Substitutions in an antibody Fv against a Streptomyces filipinensis pentapeptide repeat-containing protein

Target, the pentapeptide repeat-containing protein (residues cited without a chain label): MRIGGVLALEQVVQDAPEQATHAAQVLGHFVRDRAPPRPGYAPDGEPTPTDTSLPTIPEADVQVALTSLTRPKSRAHVDQSEMLSFATLYLAGARLFGADLTRADLSWANLTDVPGLTPEQVRSARINAETVLPPNIRTAVGLSTT

Starting Fv (residues labelled VH or VL, numbered sequentially along each chain): VH: DVQLQESGPSLVKPSQTLSLTCSVTGDSIDNGFWSWIRKFPGNRLEYMGYVAYGDDKLYNPSLKSRISITRDTSKNQYYLDLNSVTTEDTATYYCANDYFEYWGQGTLVTVSA VL: DIVLTQSPATLSVTPGNSVSLSCRASQSLSLYLHWYQQKSHESPRLLIKYRNKRASGIPSRFRGRGRGTRFRLSINSVETEDFGMYFCQQDKKFLATFGGGTKLEIK

Backbone model:
Amino acid sequence: MRIGGVLALEQVVQDAPEQATHAAQVLGHFVRDRAPPRPGYAPDGEPTPTDTSLPTIPEADVQVALTSLTRPKSRAHVDQSEMLSFATLYLAGARLFGADLTRADLSWANLTDVPGLTPEQVRSARINAETVLPPNIRTAVGLSTT
Amino acid sequence: DVQLQESGPSLVKPSQTLSLTCSVTGDSIDNGFWSWIRKFPGNRLEYMGYVAYGDDKLYNPSLKSRISITRDTSKNQYYLDLNSVTTEDTATYYCANDYFEYWGQGTLVTVSA
Amino acid sequence: DIVLTQSPATLSVTPGNSVSLSCRASQSLSLYLHWYQQKSHESPRLLIKYRNKRASGIPSRFRGRGRGTRFRLSINSVETEDFGMYFCQQDKKFLATFGGGTKLEIK
């Protein structure tokens, strides 16, 4: 029931570009609130999901927000000090074709089975050894298996 | 393991440029975010800025146009230049990776006439 | 700028006792609060990342907690190697900032 309630950053950029940073902040909070945390990274006092309860693709409202937040034309109007805060999130199967991930924080994020992810997208983002990436991408950016 | 090592002069005169090098082993500086941080007498830490993939850079506004952070990926080194120093720039300078998980040993730079 | 205020500035403790250090932020940090230890003549050492996750090799007597604007670092049964400076740090937005530090010293 939340698909129709997701703010479209591209519409904000078209109508009121000076509000793009605020709209991106709202969408970023929505993603962080709605996407599952990686097991072991849930906020204090929140239930920790199990691997067997995690979705194989993001919920539709999360996916729409991800697409909106990462659209290159829209991101050009967002203050460069704003990081895309995806650290510790479970984003398996997310559709990130053509997404601008510059300065996105993917530390400890799970990007298992993300179709079409490119090494260039990942190199522009903040990652660490714990970031879960498709194997071919992990190799391309020089991360070893642990 | 990633290792970082600062090098450069330990004494700089006021109005001159402080220039430091960070040599990195165990990871390529072409990827990720590579930072400079300084610690003043009295234990106050100040983040100075980074250089990253595609020569993306972001500097602490308090340093305005005095700071330049550059890199040479063929040498796996990145650099700090701080212009027009004063005695207030006396500090221990650290290079660090993006998460500040790996730090250099630090180099004390004294600005003194 | 996001301001981090650490308290107390100095904390004296007898080894074996437990302590708690505070860090307060001028705005909500989500998960972006980290803790460092710095002993004399050493570089800062990451203790706790993302509010409550111990870094590799950090003993279980170190525990982070908190939410919103209020964060704490607990050290259960302080050992002699634990004395030194402790800093909190945020990077929710560009311009990482550090707290002023808490000096943990022997009583």

All structures and binding effects here come from computation, not measurement.

1. VL Y32H/F94T. VL Tyr32 packs against and hydrogen-bonds to Ser85 and Asp105, while VL Phe94 rests on Ser81, pairing backbone to backbone. Predicted binding remains comparable, and the starting design stays the incumbent. Of the tyrosine's contacts, histidine keeps only the Ser85 bond. Threonine preserves the backbone pairing and adds Met83 packing and a bond to the Gln80 backbone, perhaps offsetting the loss.

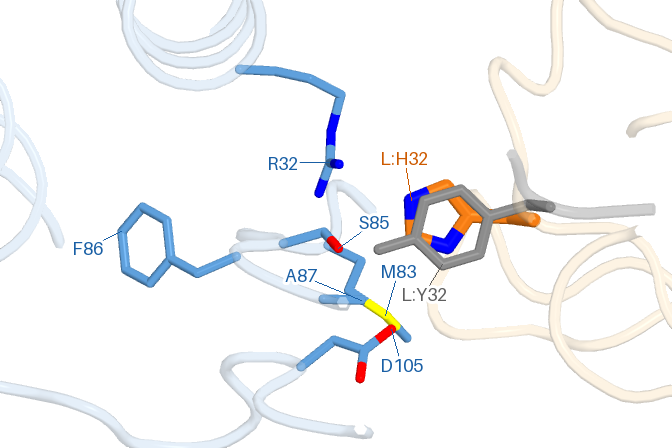
VL Y32H near Ser85 and Asp105, with the old side chain gray, the new one orange and target residues blue. Only one of the repeated predictions is pictured each time, with dashes for its possible hydrogen bonds; some don't hold up in repeat predictions, and the text doesn't count them.

2. VL S30W/D91Q. VL Ser30 only grazes Arg32, and VL Asp91 forms a salt bridge with Arg126. The computed binding call is an improvement, making this mutant the incumbent. Tryptophan packs against Arg32, which VL Leu31 releases, and glutamine holds Arg126 through a neutral hydrogen bond. A broad indole suits an arginine's flat face and may explain the gain, though neither substitution is tested alone.

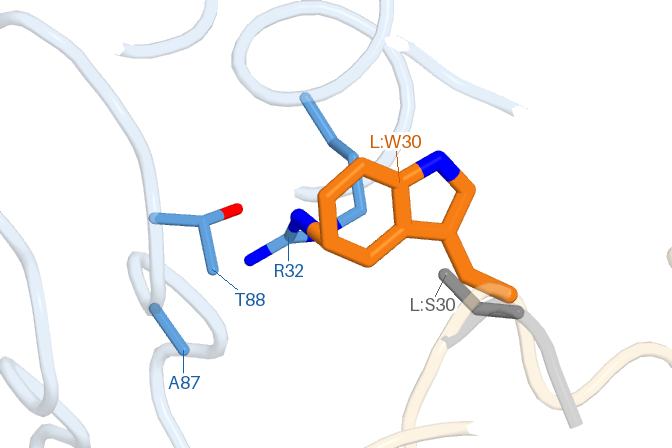
VL S30W with Arg32, Ala87 and Thr88.

3. VH F33P with VL K53H. VH Phe33 lies against Arg103 and Arg126; VL Lys53 packs on Tyr41 and bonds to the Gly40 backbone. I'd call this a heavy loser for predicted binding, and the incumbent stands. The mutant yields no reliable model of the complex. Proline is the likelier culprit, since it removes an aromatic surface from the arginines and constrains the CDR-H1 backbone.

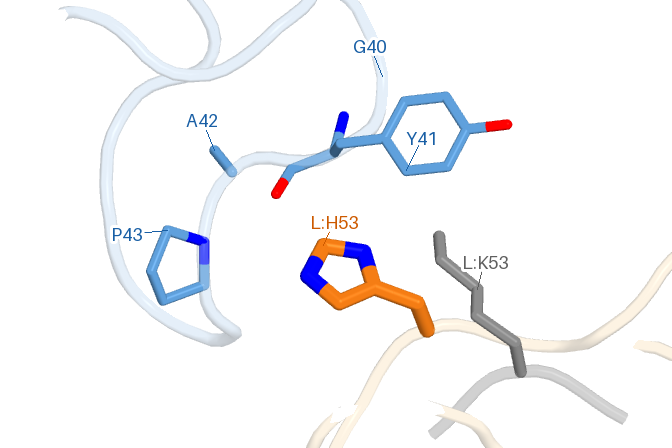
VL K53H beside the target segment Gly40 to Pro43.

4. VH Y53Q with VL Y32W. VH Tyr53 covers Arg123 and Ser124. VL Tyr32 now sits against Met83, Ser85, Ala87 and Asp105, hydrogen-bonding to the last. Predicted binding deteriorates sharply, so both substitutions are dropped. There is no trustworthy placement from which to read contacts. Tryptophan may be too bulky for this enclosed site, although the glutamine could also contribute.

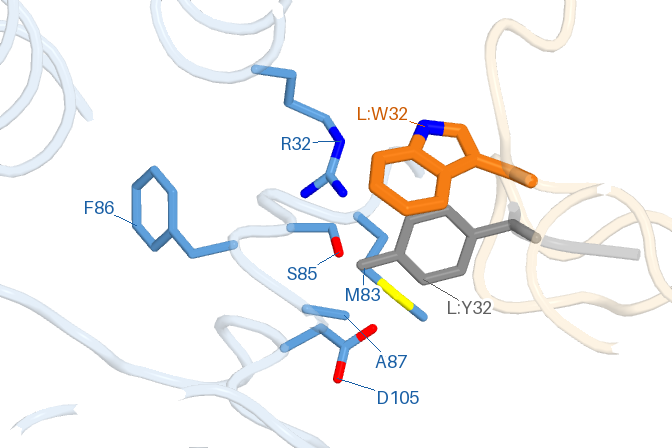
VL Y32W among Met83, Ser85, Ala87 and Asp105.

5. VH D27L with VL Y32L. VH Asp27 has no persistent target contact, whereas VL Tyr32 occupies the site between Met83 and Asp105. Here the computed call is weaker binding than the incumbent, which is retained. VH Leu27 stays off the target, and VL Leu32 touches only Ser85. Lacking both a ring and a polar group, leucine probably fits this partly polar site poorly.

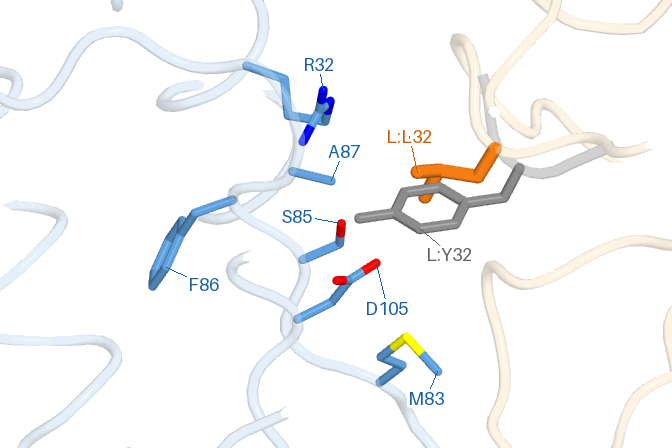
VL Y32L with Met83, Ser85, Ala87 and Asp105.

6. VH L58E/Y99A. VH Leu58 leans on Gln80 and Ser81, and VH Tyr99 packs only against Arg126 in the incumbent. I'd rate the pair neutral for predicted binding, and it is not carried forward. Glutamate forms a salt bridge with Arg103 and alanine meets Trp108. The Fv also shifts, bringing VH Glu101 onto Trp108 and taking VL Tyr50 off Ser107, so rearrangement may compensate for the missing ring.

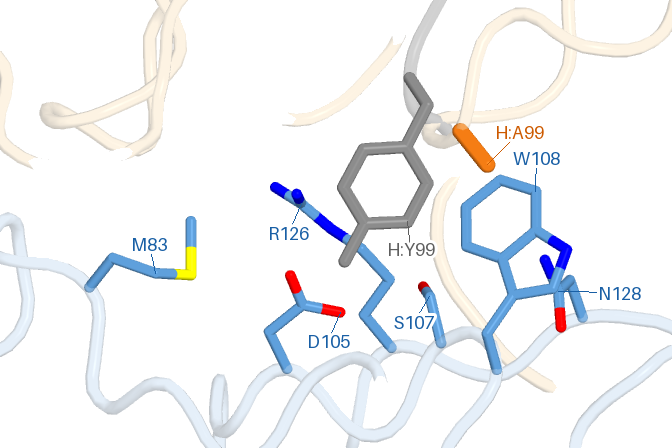
VH Y99A near Ser107, Trp108, Arg126 and Asn128.

7. VH N31G/Y99L. VH Asn31 packs against and hydrogen-bonds to Arg123, while VH Tyr99 rests on Arg126. Modelled binding remains comparable, leaving the incumbent in place. Glycine hardly reaches Arg123, and leucine takes over the Arg126 packing. Apparently the asparagine's bond matters little, and a nonaromatic side chain can do what the tyrosine does here.

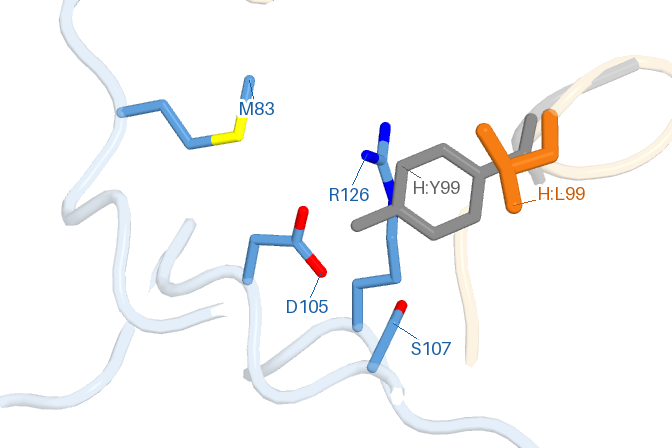
VH Y99L with Asp105, Ser107 and Arg126.

8. VH N31I/Y99H. Again the outgoing residues are VH Asn31, on Arg123, and VH Tyr99, on Arg126. The computed call is improved binding, and this mutant becomes the incumbent. Isoleucine packs against Arg123 and Val141. Histidine bonds to Ser107 and nestles among Trp108, Arg126 and Asn128, while VH Tyr53 gains a bond to Glu120. A compact polar ring plausibly suits this mixed pocket, but the hydrophobic contact with Val141 may matter as much.

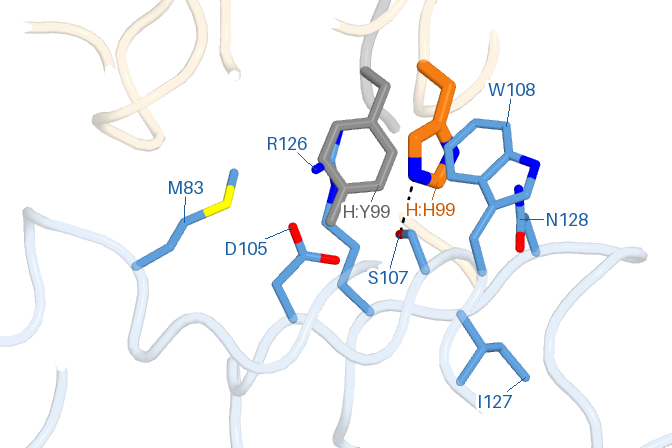
VH Y99H among Ser107, Trp108, Arg126 and Asn128.

9. VH H99D with VL Y32N. VH His99 fills the pocket bounded by Ser107, Trp108, Arg126 and Asn128. VL Tyr32 packs on Met83 and bonds to Ser85 and Asp105. I'd call the mutant a loser for expected binding, and it is set aside. Aspartate only brushes Arg126 and Asn128, asparagine scarcely meets Ser85, and VL Lys92 loses its backbone pairing with Met83. Polarity alone seems unable to replace these rings, though their separate contributions are unknown.

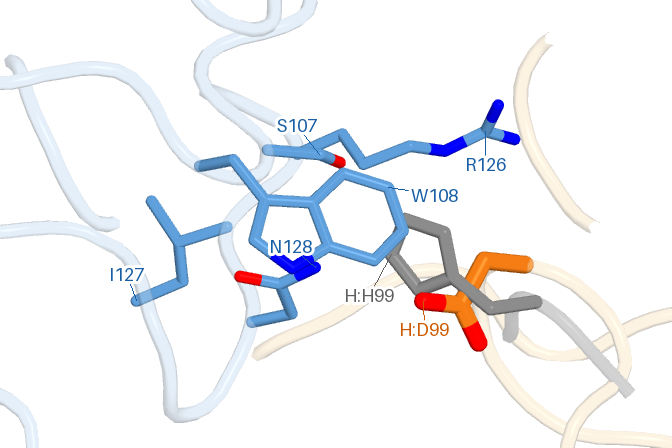
VH H99D with Ser107, Trp108, Arg126 and Asn128.

10. VL K53N/F94W. VL Lys53 contacts Gly40 and Tyr41; VL Phe94 pairs with the Ser81 backbone and packs against Met83 and Arg103. Predicted binding improves, and the mutant takes over as incumbent. Tryptophan keeps those CDR-L3 contacts and extends to Arg126, which also gains a bond from VH His99. Asparagine largely withdraws from Gly40 and Tyr41, while neighbouring VL Asn52 picks up Asp44. The larger ring beside the arginines is a plausible cause, but the CDR-L2 adjustment could share the credit.

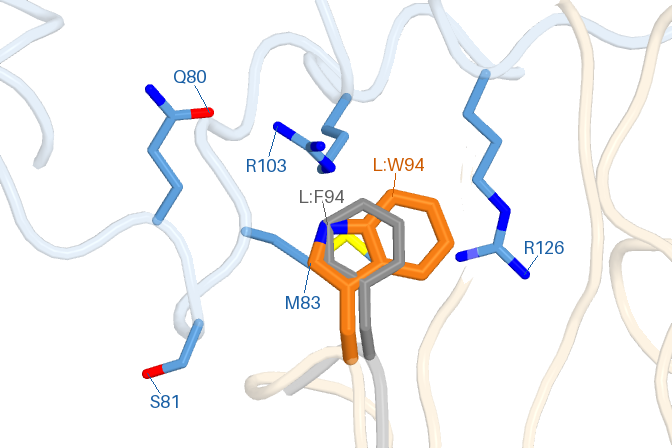
VL F94W with Ser81, Met83, Arg103 and Arg126.

11. VL Y50M/K92R. VL Tyr50 packs on Ala87 and Trp108 and bonds to Asp105. VL Lys92 makes a salt bridge with Glu82 and pairs with the Met83 backbone. The computed call is unchanged, as is the incumbent. Methionine retains only Trp108, and arginine makes little contact. VL Lys93 takes up the Glu82 salt bridge, which may cushion the loss.

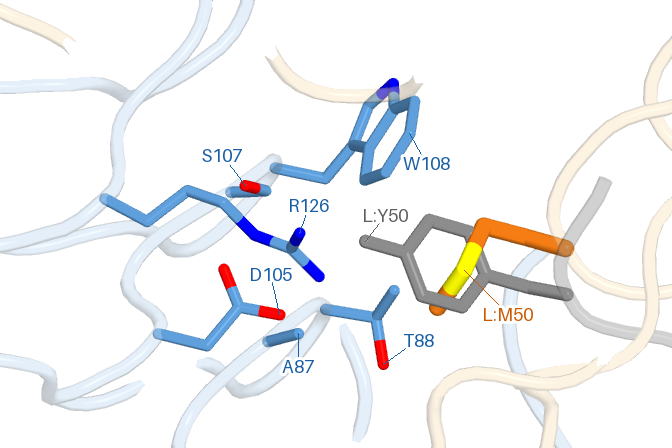
VL Y50M near Ala87, Asp105 and Trp108.

12. VH D98S with VL R54L. VH Asp98 packs against Arg126 and forms a salt bridge with it; VL Arg54 has no lasting target contact. I'd judge this neutral for predicted binding, so the incumbent stays. Serine bonds to Arg126 through its backbone, VL Tyr50 adds a bond to the same arginine, and leucine remains off the target. Neutral partners seem able to stand in for the charge.

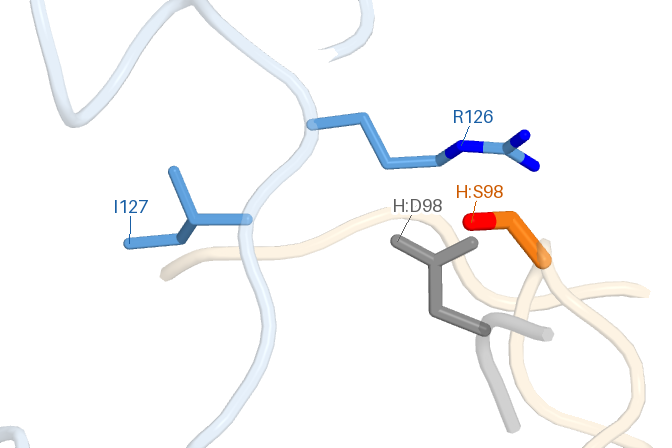
VH D98S beside Arg126 and Ile127.

13. VH Y50F/Y53N. VH Tyr50 just skims Arg103, while VH Tyr53 packs on Glu120 and Arg123 and bonds to Glu120. Modelled binding remains comparable, and neither substitution is kept. Asparagine holds Arg123 but gives up Glu120. Phenylalanine settles against Arg103, joined by VH Lys57 and VH Leu58, possibly balancing that loss. This tolerance at VH 53 points further toward VL Y32W as the problem in mutant 4.

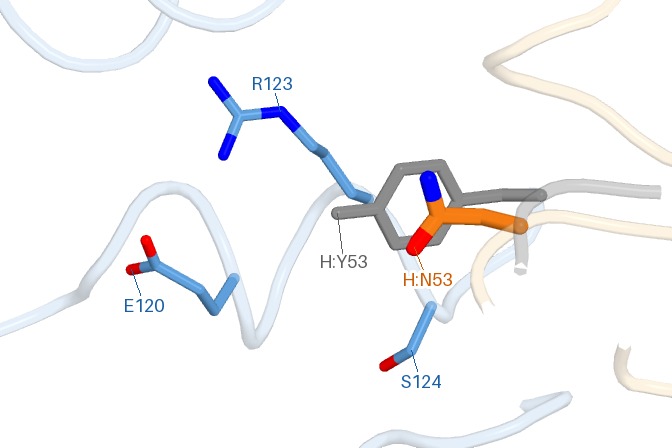
VH Y53N with Glu120, Arg123 and Ser124.

14. VL W30Y/R51Y. VL Trp30 now bonds to His29 and packs against His29, Arg32 and Ser85; VL Arg51 is at the fringe of Pro43. The computed call is unchanged relative to the incumbent, which is retained. VL Tyr30 still covers His29 and Arg32 and bonds to Asp33 and the His29 backbone, while VL Tyr51 stays marginal. Either aromatic seems adequate at VL 30, even though VL Tyr32 loses its bonds to Ser85 and Asp105.

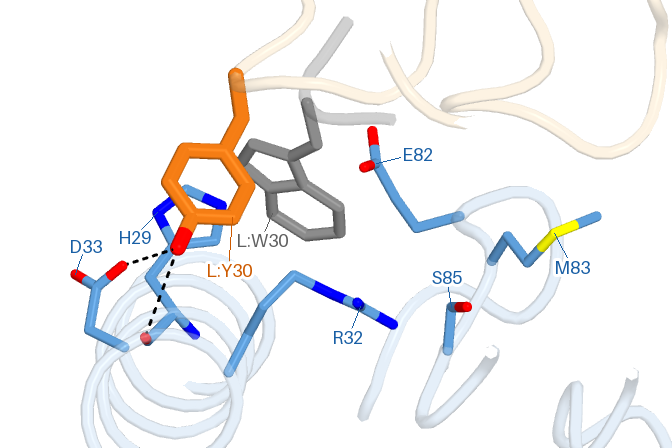
VL W30Y with His29, Arg32 and Asp33.

15. VH D56T with VL Y50L. VH Asp56 forms a salt bridge with Arg103, and VL Tyr50 contacts Ala87, Asp105 and Trp108. I'd call the pair neutral for predicted binding, and the incumbent holds. Threonine all but leaves Arg103; leucine packs against Tyr41 and Trp108. As with methionine, hydrophobic contact with Trp108 appears sufficient at VL 50. The contacts do not explain why losing the salt bridge costs so little.

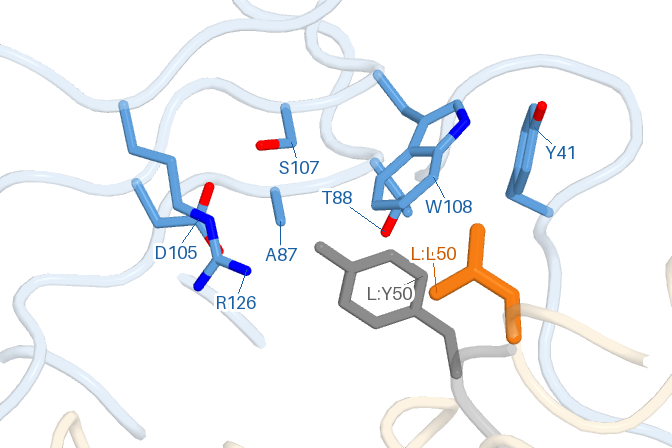
VL Y50L with Tyr41, Ala87, Asp105 and Trp108.

The best design overall is mutant 10, carrying VH N31I/Y99H and VL S30W/K53N/D91Q/F94W. It has a confidently modelled interface and is predicted to bind far better than the starting Fv.

Final sequence: VH: DVQLQESGPSLVKPSQTLSLTCSVTGDSIDIGFWSWIRKFPGNRLEYMGYVAYGDDKLYNPSLKSRISITRDTSKNQYYLDLNSVTTEDTATYYCANDHFEYWGQGTLVTVSA VL: DIVLTQSPATLSVTPGNSVSLSCRASQSLWLYLHWYQQKSHESPRLLIKYRNNRASGIPSRFRGRGRGTRFRLSINSVETEDFGMYFCQQQKKWLATFGGGTKLEIK

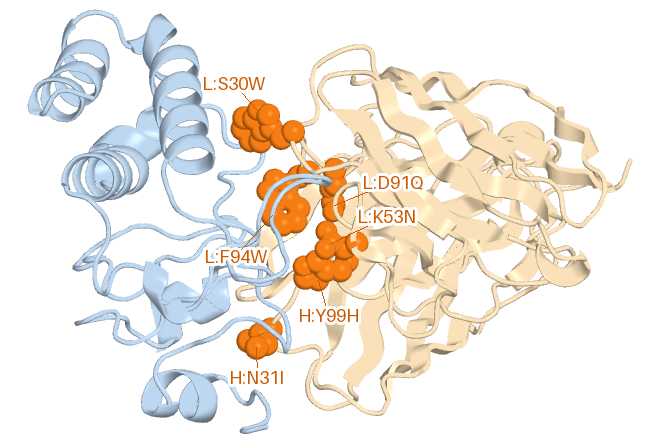
The final complex, with the target pale blue, the Fv pale orange and side chains that differ from the start as orange spheres.

Against this target, the predictions favor covering arginines with rings and hydrophobic side chains. VH Phe33 and VL Trp94 lie against Arg103 and Arg126, tryptophan or tyrosine at VL 30 covers Arg32 and His29, and VH Ile31 spans Arg123 and Val141. They also favor polar rings of moderate size in the enclosed sites: histidine at VH 99 between Ser107, Trp108 and Asn128, and tyrosine at VL 32 by Ser85 and Asp105, where histidine was tolerated in an early mutant.

Individual salt bridges look less important. Arg126 accepts neutral hydrogen-bond partners at VL 91 or VH 98, and the charge at VH 56 appears dispensable. VL 50 seems to need only a hydrophobic side chain against Trp108.

Because every mutant pairs substitutions, each preference is an inference. With that limit, the predictions favor avoiding proline at VH 33, aspartate at VH 99, and either bulky tryptophan or ringless leucine and asparagine at VL 32.